Mutating an antibody Fv against a DUF4115 domain-containing protein

Our target is a DUF4115 domain-containing protein from Burkholderiaceae, possibly just one domain of it.

Target sequence: RAGVSAAAPAQPASVAVAAGQSMVELKVKQDSWFSVRDKSGKELFSGLVRGGEAKQVAGDGPFKVTIGNKAGLDTVAFDGKPVDPAKYSAARGNVARFTLP

Starting Fv, numbered sequentially along each chain: VH: QVQLQESGPGLVKPSETLSLTCTVSGYSIDPNYEWGWIRQPPGKGLEWIGSIFGFGFTEYNPSLKTRVTISVDTSKNQFSLKLSSVTAADTAVYYCAREGEEYYDDDFHFIEAFAIWGQGTMVTVSS VL: QSALTQPPSASGSPGQSVTISCTGTSSNIGYGFEVSWYQQHPGKAPKLMIYEDSKRPSGVPDRFSGSKSGNTASLTVSGLQAEDEADYYCSSGTGDEPEVFGGGTKLTVL

Predicted starting complex, target first:
Amino acid sequence: RAGVSAAAPAQPASVAVAAGQSMVELKVKQDSWFSVRDKSGKELFSGLVRGGEAKQVAGDGPFKVTIGNKAGLDTVAFDGKPVDPAKYSAARGNVARFTLP
Amino acid sequence: QVQLQESGPGLVKPSETLSLTCTVSGYSIDPNYEWGWIRQPPGKGLEWIGSIFGFGFTEYNPSLKTRVTISVDTSKNQFSLKLSSVTAADTAVYYCAREGEEYYDDDFHFIEAFAIWGQGTMVTVSS
Amino acid sequence: QSALTQPPSASGSPGQSVTISCTGTSSNIGYGFEVSWYQQHPGKAPKLMIYEDSKRPSGVPDRFSGSKSGNTASLTVSGLQAEDEADYYCSSGTGDEPEVFGGGTKLTVL
Repeated sequence: RAGVSAAAPAQPASVAVAAGQSMVELKVKQDSWFSVRDKSGKELFSGLVRGGEAKQVAGDGPFKVTIGNKAGLDTVAFDGKPVDPAKYSAARGNVARFTLP
Repeated sequence: QVQLQESGPGLVKPSETLSLTCTVSGYSIDPNYEWGWIRQPPGKGLEWIGSIFGFGFTEYNPSLKTRVTISVDTSKNQFSLKLSSVTAADTAVYYCAREGEEYYDDDFHFIEAFAIWGQGTMVTVSS
Repeated sequence: QSALTQPPSASGSPGQSVTISCTGTSSNIGYGFEVSWYQQHPGKAPKLMIYEDSKRPSGVPDRFSGSKSGNTASLTVSGLQAEDEADYYCSSGTGDEPEVFGGGTKLTVL
């Protein structure tokens, strides 16, 4: 038998990353607001992400990210790599706002 | 040009609920800005009451939290303040405000401070 | 009352510089939360003069400058003009709330 590795876990088919684009993913443990804008301020996504779920957003970075109910945040990933929590740990109140990458 | 305008009764009886509305023109309310209420008793300093963003995510001044509700009505392009169980101490000018933005270095930047203010409305709590 | 302490008044003569302080704690300004400054003329809404400790919004003259060191932020008004006579408020966030205002400083131009 060839040493074929197991297939990667299936990702939702609805999230495609075009060549040269990047992806940000938000996973939350509580319902949280998620907003992603490109550098020109164009909204790529805004909406509620329900606790226990994840949302992926693809586009041309850099991204301006806003997360409401910061206390409900589990993880943020950029191009599949966890974002350093220092990016948002000093955010005021229960709202995080930061740029990716 | 974004403009904010407060409206509501100028006189409220003690123990009742103060109810104000901020009407926004020149911009459709969206969840990415902090939309805030600030008050100022006559001759006194500014006091942040609370803010809303993300449609349904609110933060309130801890000293007022049990009495405050802020909500948004996107169909009317308005956000509102309700302050319950008022006393004479709640007599103040009430302002609504929004965070700002700037564009520099070919890039969009939030101004994480209240750059856009309404003109303010005086609310008197009196029997 | 306020976690941010400002002197109640300050004064200067036309053409001079005046500095207004805003002192917090290691848990707000000293932690690194950004400071903003607002100008308010009598009967008017506040106007944002400084954000992110030292940046000026478009339309604010460069004679208004902000700085921060340790637990203290400062607003300096240089080239003082009669129109600068107003109340000035600092603000900063904390981990628990996005906005706390200082008690305000009345600037008088002599």

Every structure and binding outcome here is a prediction from computer modelling, and none is measured.

1. We begin with VH N32→D and VH E99→D. Their predicted effect on binding, judged against the starting Fv, is an improvement. In CDR-H1, the asparagine merely rests against target R37. Aspartate, nearly the same shape but charged, forms a salt bridge there, keeps the hydrogen bonds to target S35 and R97, and adds packing on target W33. In CDR-H3, the shorter D99 holds its salt bridge to target R97 but loses the one to R92. The new charge pair plausibly helps, though the mutations arrive together. This becomes our working design.

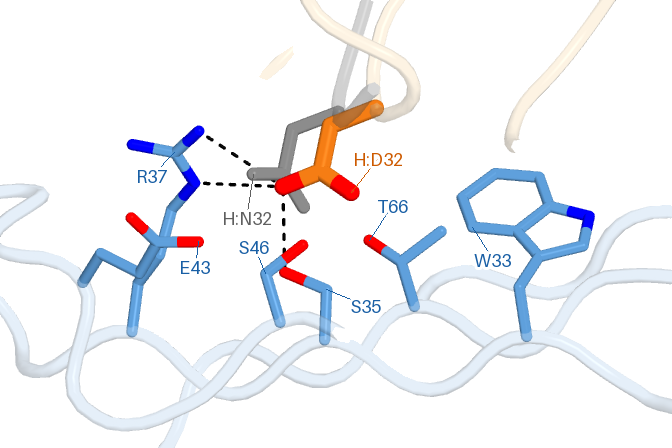
VH N32→D among target W33, S35 and R37, with the old side chain gray, the new one orange and target residues blue. Throughout, dashed lines are the polar contacts of just the one model drawn; a bond that most other predictions lack is treated as absent in the text.

2. Next come VH E34→L, VH G54→A and VL G93→P. Once they are made, the binder is predicted to grip more loosely than the working design. Each turns a glancing contact into packing, on target V95, W33 and R92 respectively. But VH F55 comes away from target W33 and G47, and VH D107 loses its salt bridge to target K64. Those losses may outweigh the local gains. We keep the working design.

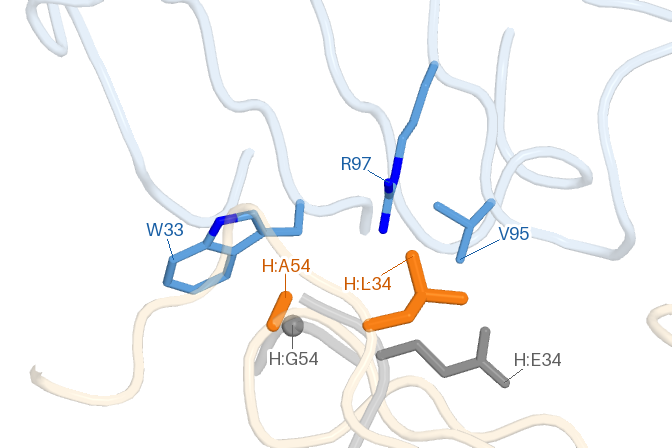
VH E34→L and G54→A with target W33, V95 and R97.

3. Now take VH E34→L with VH F57→K. The short version: better predicted binding. In CDR-H2, the phenylalanine lies against target W33, L48 and N69, whereas lysine only brushes target N94 and V95. VH L34 just grazes target R92 and R97, and VH D32 trades its hydrogen bond to target S35 for packing on S35 and T66. The contacts do not explain the gain, but both mutations go forward.

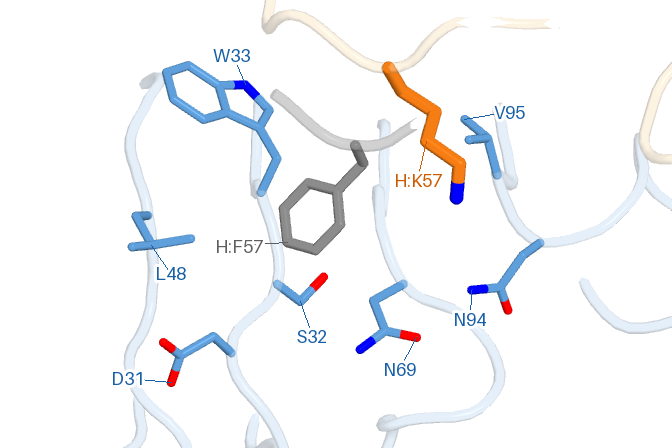
VH F57→K near target W33, L48, N69, N94 and V95.

4. With VH D32→E and VH F110→W, the binder is expected to bind much less tightly. Glutamate still pairs with target R37, but no longer sits against target S35 and T66. In CDR-H3, tryptophan keeps the phenylalanine's contact with target R97 and also reaches K64. Both mutations preserve the chemistry and add size, so a poorer fit is a reasonable guess. Neither is kept.

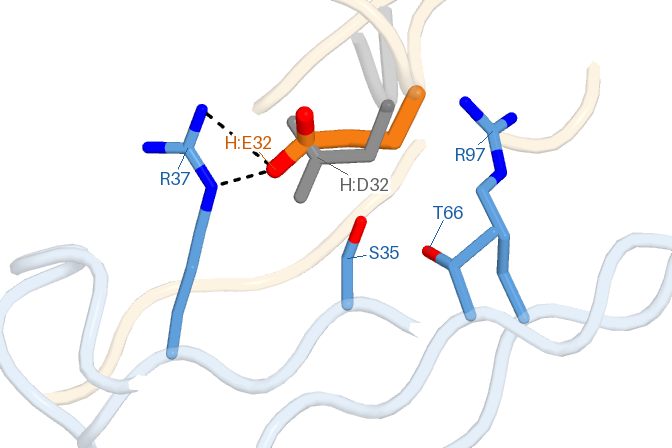
VH D32→E with target S35, R37, T66 and R97.

5. Here is a single mutation in CDR-L3, VL G95→L. Its predicted effect, relative to the working design, is a large reduction in binding. The glycine lies at the fringe of target R92 and G93. The mutant cannot be placed reliably on the target, so we have no new contacts to explain the drop. Glycine stays.

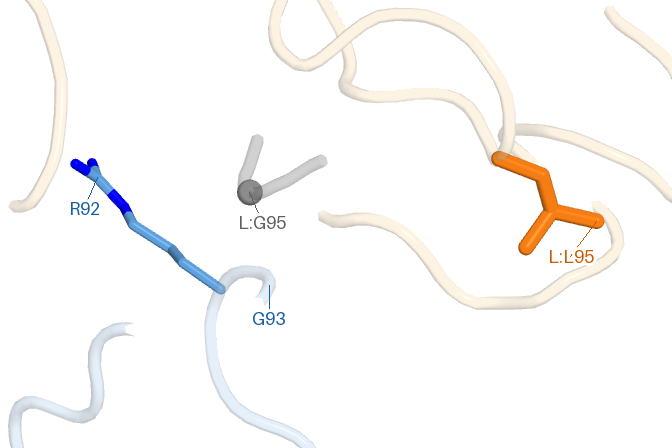
VL G95→L, laid onto the earlier design's pose, beside target R92 and G93.

6. Once we make VH L34→I and VH F108→Y, the modelled grip is far looser. VH F108, in CDR-H3, nestles against target R37, G41 and K64, with hydrogen bonds involving the backbone to target K39 and K64. Tyrosine adds a hydroxyl that may not fit there, while isoleucine moves a branch closer to the CDR-H1 backbone. No dependable complex emerges, so we cannot tell which matters, and we drop both.

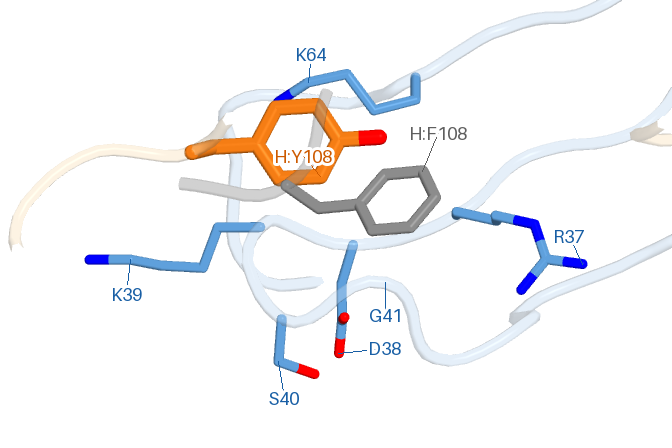
VH F108→Y, laid onto the earlier design's pose, among target R37, K39, G41 and K64.

7. We return to VL G93→P, this time alone. In brief: the prediction is tighter binding. Neither residue makes a lasting contact with the target. Elsewhere, VH F108 picks up target S40 as VH Y103 lets go of it. Proline restricts the backbone, so it may help indirectly by steadying CDR-L3. Notice that a mutation from the unsuccessful second mutant can help by itself in a new background. It joins the working design.

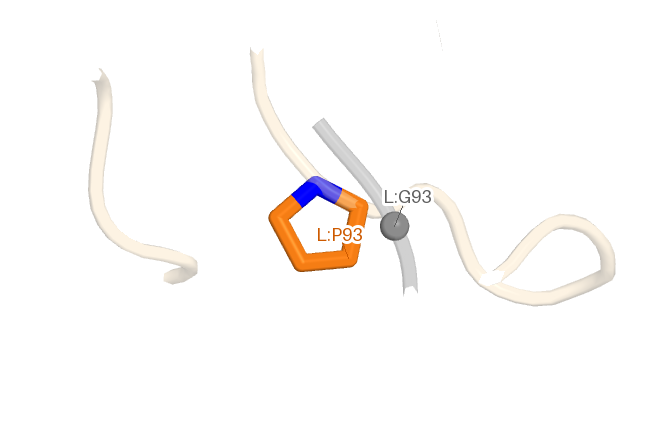
VL G93→P, with no target residue close enough to be drawn.

8. With VH D32→E, VH L34→Y and VL G95→E, we expect far weaker binding. In the working design, VH D32 fits against target S35 and T66 and pairs with R37, VH L34 skims target R97, and VL G95 has a backbone hydrogen bond to target R92. All three side chains grow, and the binding position becomes uncertain. Two acids offered to a basic surface are evidently not enough, and we discard the set.

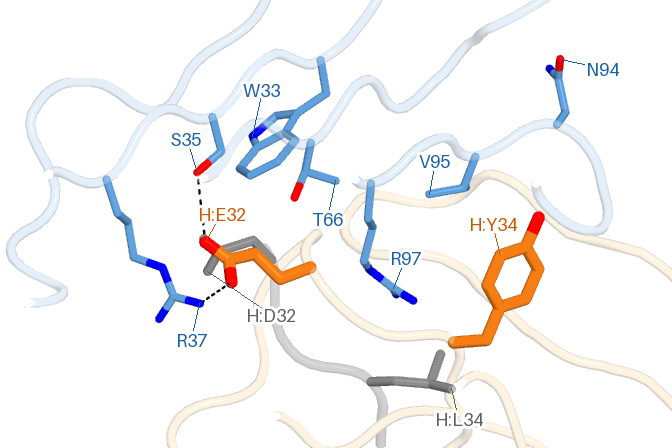
VH D32→E and L34→Y with target S35, R37, T66 and R97.

9. Now consider VH D32→Y and VH F108→Y. Their computed effect on binding is a steep decline. The first removes the charge that pairs with target R37 and puts a ring where a short side chain sits. The second again alters the ring lying against target R37, S40, G41 and K64. Either could be disruptive, but the model gives no trustworthy arrangement to inspect. The working design stands.

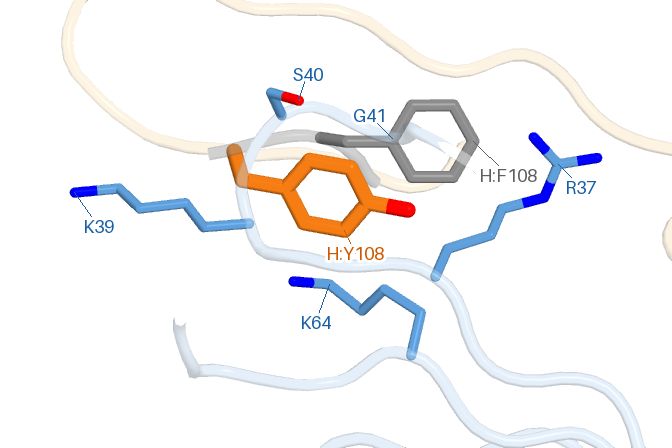
VH F108→Y, laid onto the earlier design's pose, near target R37, S40, G41 and K64.

10. Once VH F53→Y, VH F108→Y and VL D96→S are in, the predicted hold on the target is much looser. VH F53 rests on the hydrophobic target V95, where a hydroxyl has little obvious to gain, and VL D96 only borders target R92. Again the complex is unresolved. VH Y108 has now appeared in three such mutants, which casts suspicion on it, although it always has company. We keep none of these.

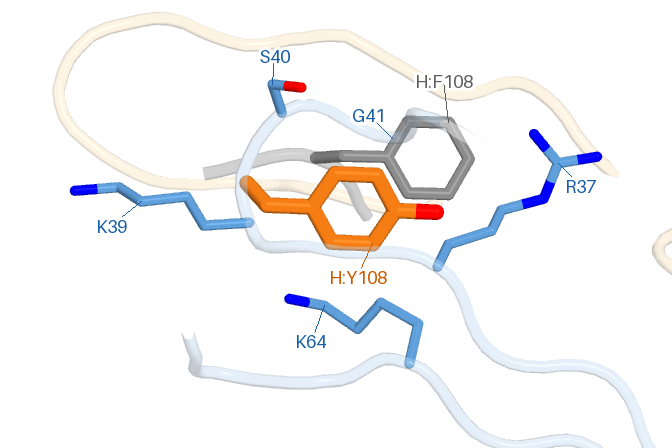
VH F108→Y, laid onto the earlier design's pose, with target R37, K39, S40 and K64.

11. Next are VH Y27→H, VH K57→F and VL G95→H. The upshot: binding is predicted to be stronger. Where lysine touches only target V95, the restored phenylalanine spreads over target D31, S32, W33, L48 and N69. Neither histidine settles on the target, so the slight VH Y27 contact with target R37 and the VL G95 bond to target R92 disappear. The binder shifts: VH D32 gains hydrogen bonds to target W33, S35 and S46, while VH E112 loses its salt bridge to target R97. The broader packing may contribute, though it is not isolated. We carry all three forward.

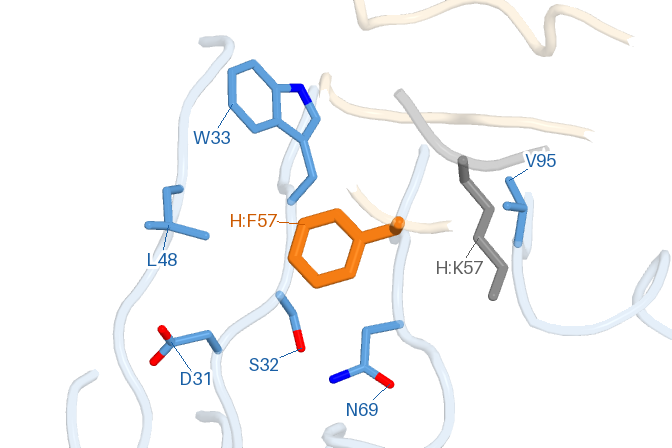
VH K57→F with target D31, S32, W33, L48 and N69.

12. With VH F110→E, VH A113→W and VL P98→L, binding is expected to be far weaker. VH F110 lies against target R37 and R97, and an aromatic face suits the flat, charged ends of arginines. Glutamate offers opposite charge but gives up that face. The other two mutations add bulk near target R92. With no credible model of the complex, the cause stays open, and we set all three aside.

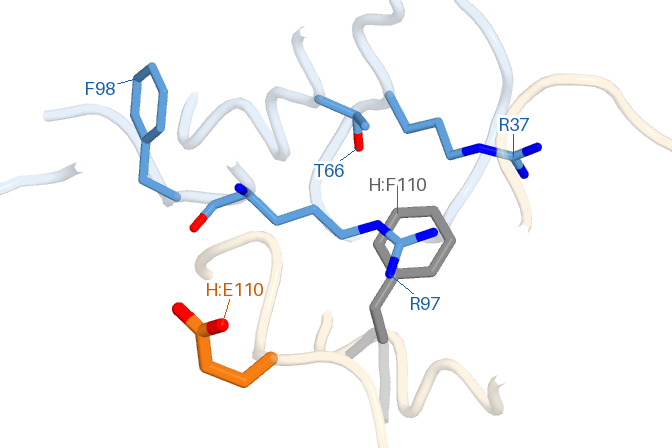
VH F110→E, laid onto the earlier design's pose, near target R37, T66 and R97.

13. We turn to VH G54→A and VH F110→V. The predicted effect, against the working design, is a large loss of binding. Alanine firms up a faint contact with target W33, although VH F55 loses its own. Valine keeps target R97 but no longer reaches R37, and VH D32 loses its bond to target S46. Valine may simply be too small to replace the ring. The working design is unchanged.

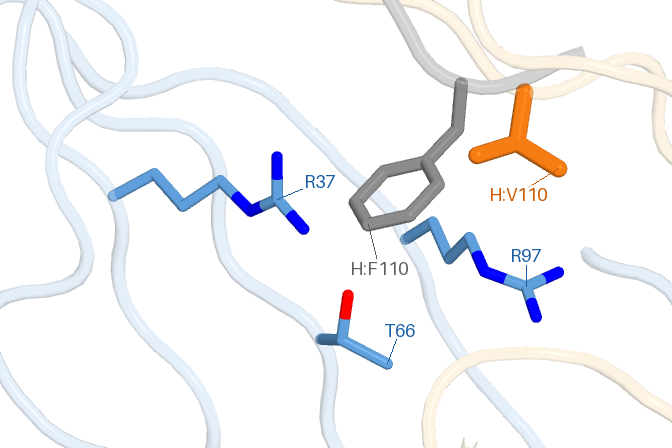
VH F110→V with target R37, T66 and R97.

14. Once we introduce VH D30→T, VH D107→Y and VL Y31→K, the binder is predicted to hold on far more loosely. Threonine gives up the salt bridge to target R37. Tyrosine gives up the one to target K64, though it lies against K39 and P62. In CDR-L1, lysine loses the packing on target A90. Removing two acids and adding a base plausibly suits this positive surface poorly, even though VH E112 regains its pairing with target R97. We pass on these.

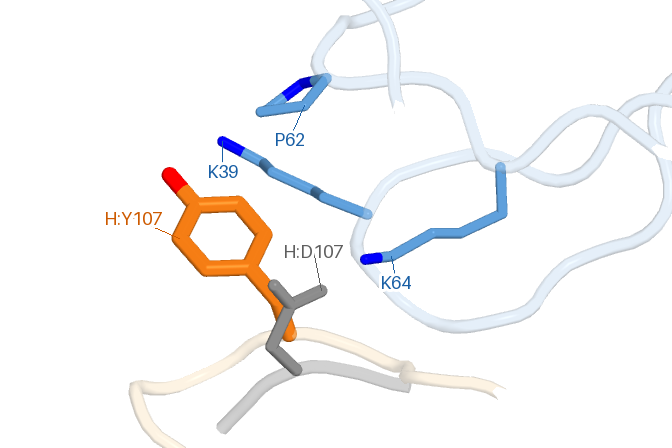
VH D107→Y with target K39, P62 and K64.

15. Now for VH L34→R, VH D106→M and VH F114→W. In short: worse predicted binding. Leucine packs against target R92, whereas arginine only approaches target R97, a like charge. Methionine stays peripheral, near target K39 and S40, and tryptophan loses a faint contact with target R92. VH D32 also loses its hydrogen bonds to target W33, S35 and S46. That lost network and the more positive charge could both count. We keep the working design.

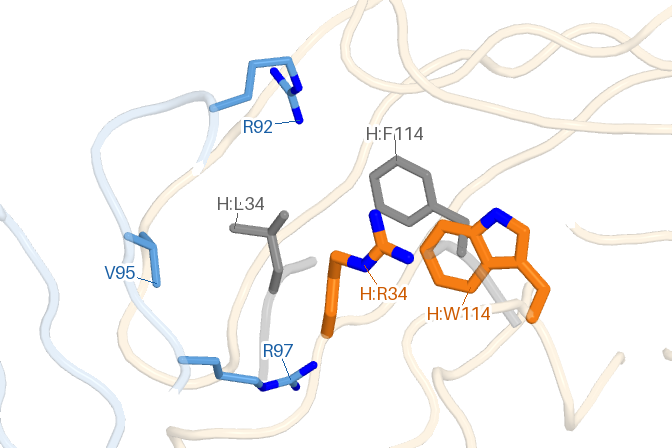
VH L34→R and F114→W with target R92, V95 and R97.

16. With VH F57→N and VH E112→W, we expect less tight binding. Asparagine exchanges the ring's broad packing for a hydrogen bond to the backbone of target G68. Tryptophan adds contact with target R92 to that with R97, but removes an acid beside them. VH D32 loses its bonds to target W33 and S46. Since an earlier mutant improves with lysine at VH 57, losing the ring may not be the whole story. Neither mutation is kept.

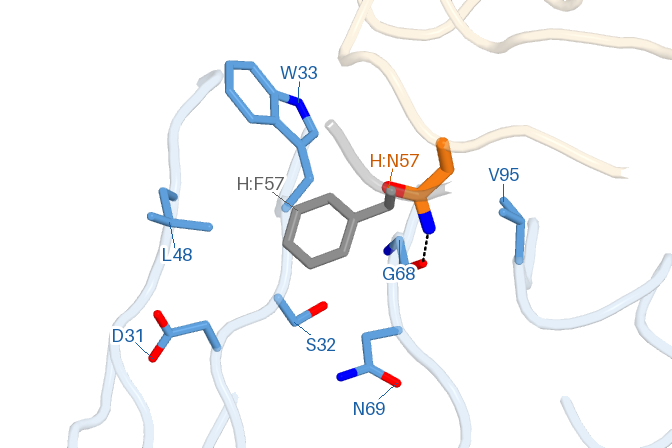
VH F57→N near target W33, L48, G68 and N69.

17. Here we have VH G54→A, VH G56→V and VL H95→L. Their modelled effect on binding is an improvement over the working design. Only the alanine engages the target, resting on W33. Meanwhile VH F55 leaves that residue, VH D30 loses its salt bridge to target R37, and VH D32 loses its bond to target S46. Replacing two glycines might stiffen CDR-H2, but the contacts do not account for the gain. Leucine at VL 95, so costly in the fifth mutant, is tolerated in this background. All three go forward.

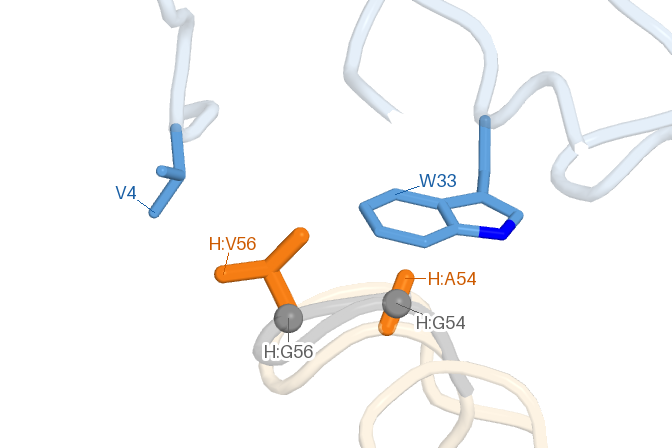
VH G54→A and G56→V with target V4 and W33.

18. Once VH F110→L and VL G32→L are made, the computed grip is much looser. Like valine before it, VH L110 keeps target R97 and loses R37. In CDR-L1, the new leucine only skims target A90, as the glycine does. VH Y103 and F108 also lose hydrogen bonds to target S40 and K64, respectively. Hydrophobicity alone seems a poor substitute for the phenylalanine's shape, though the VL mutation may contribute. We retain neither.

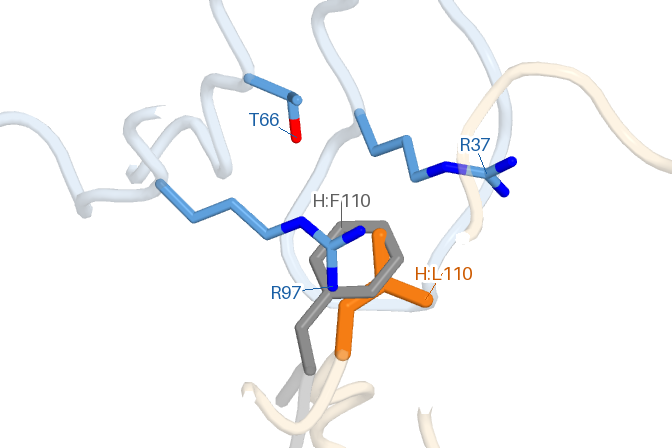
VH F110→L with target R37, T66 and R97.

The best design overall is the seventeenth mutant, with a confidently modelled interface and far better predicted binding than the starting Fv. It carries VH Y27→H, N32→D, E34→L, G54→A, G56→V and E99→D, together with VL G93→P and G95→L.

Final sequence: VH: QVQLQESGPGLVKPSETLSLTCTVSGHSIDPDYLWGWIRQPPGKGLEWIGSIFAFVFTEYNPSLKTRVTISVDTSKNQFSLKLSSVTAADTAVYYCARDGEEYYDDDFHFIEAFAIWGQGTMVTVSS VL: QSALTQPPSASGSPGQSVTISCTGTSSNIGYGFEVSWYQQHPGKAPKLMIYEDSKRPSGVPDRFSGSKSGNTASLTVSGLQAEDEADYYCSSPTLDEPEVFGGGTKLTVL

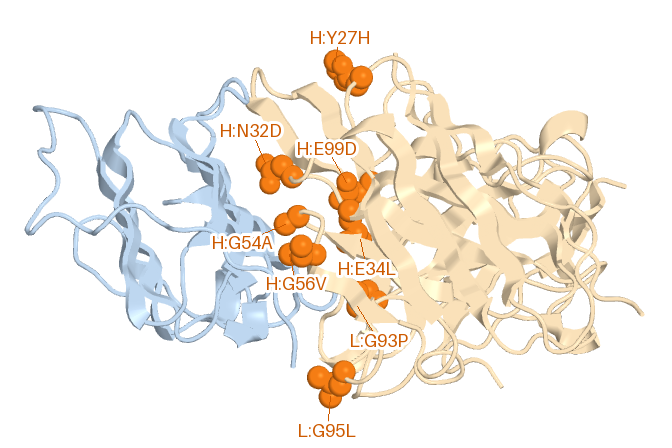
The whole final complex, with the target pale blue, the binder pale orange and side chains that differ from the start as orange spheres.

So what does this target want? The predictions favor short acids facing its basic residues: VH D32 at target R37, VH D99 at target R92 and R97, and VH D107 at target K64. Between those charges they favor phenylalanine, with VH F110 against target R37 and R97 and VH F108 along the target's K39 to G41 loop. On the less charged patch around target W33, L48 and V95, the favored design uses the rings of VH F53 and F57 and the small VH A54. Near target R92 it has leucine at VH 34 and proline at VL 93, the only gain traced to a single mutation.

The predictions argue against larger residues at VH 32, tyrosine at VH 108, any tested replacement of VH F110, and trading away acids while adding positive charge. Each of those warnings rests on combined mutations, and as VL 95 shows, the same side chain can fare very differently once the rest of the binder changes.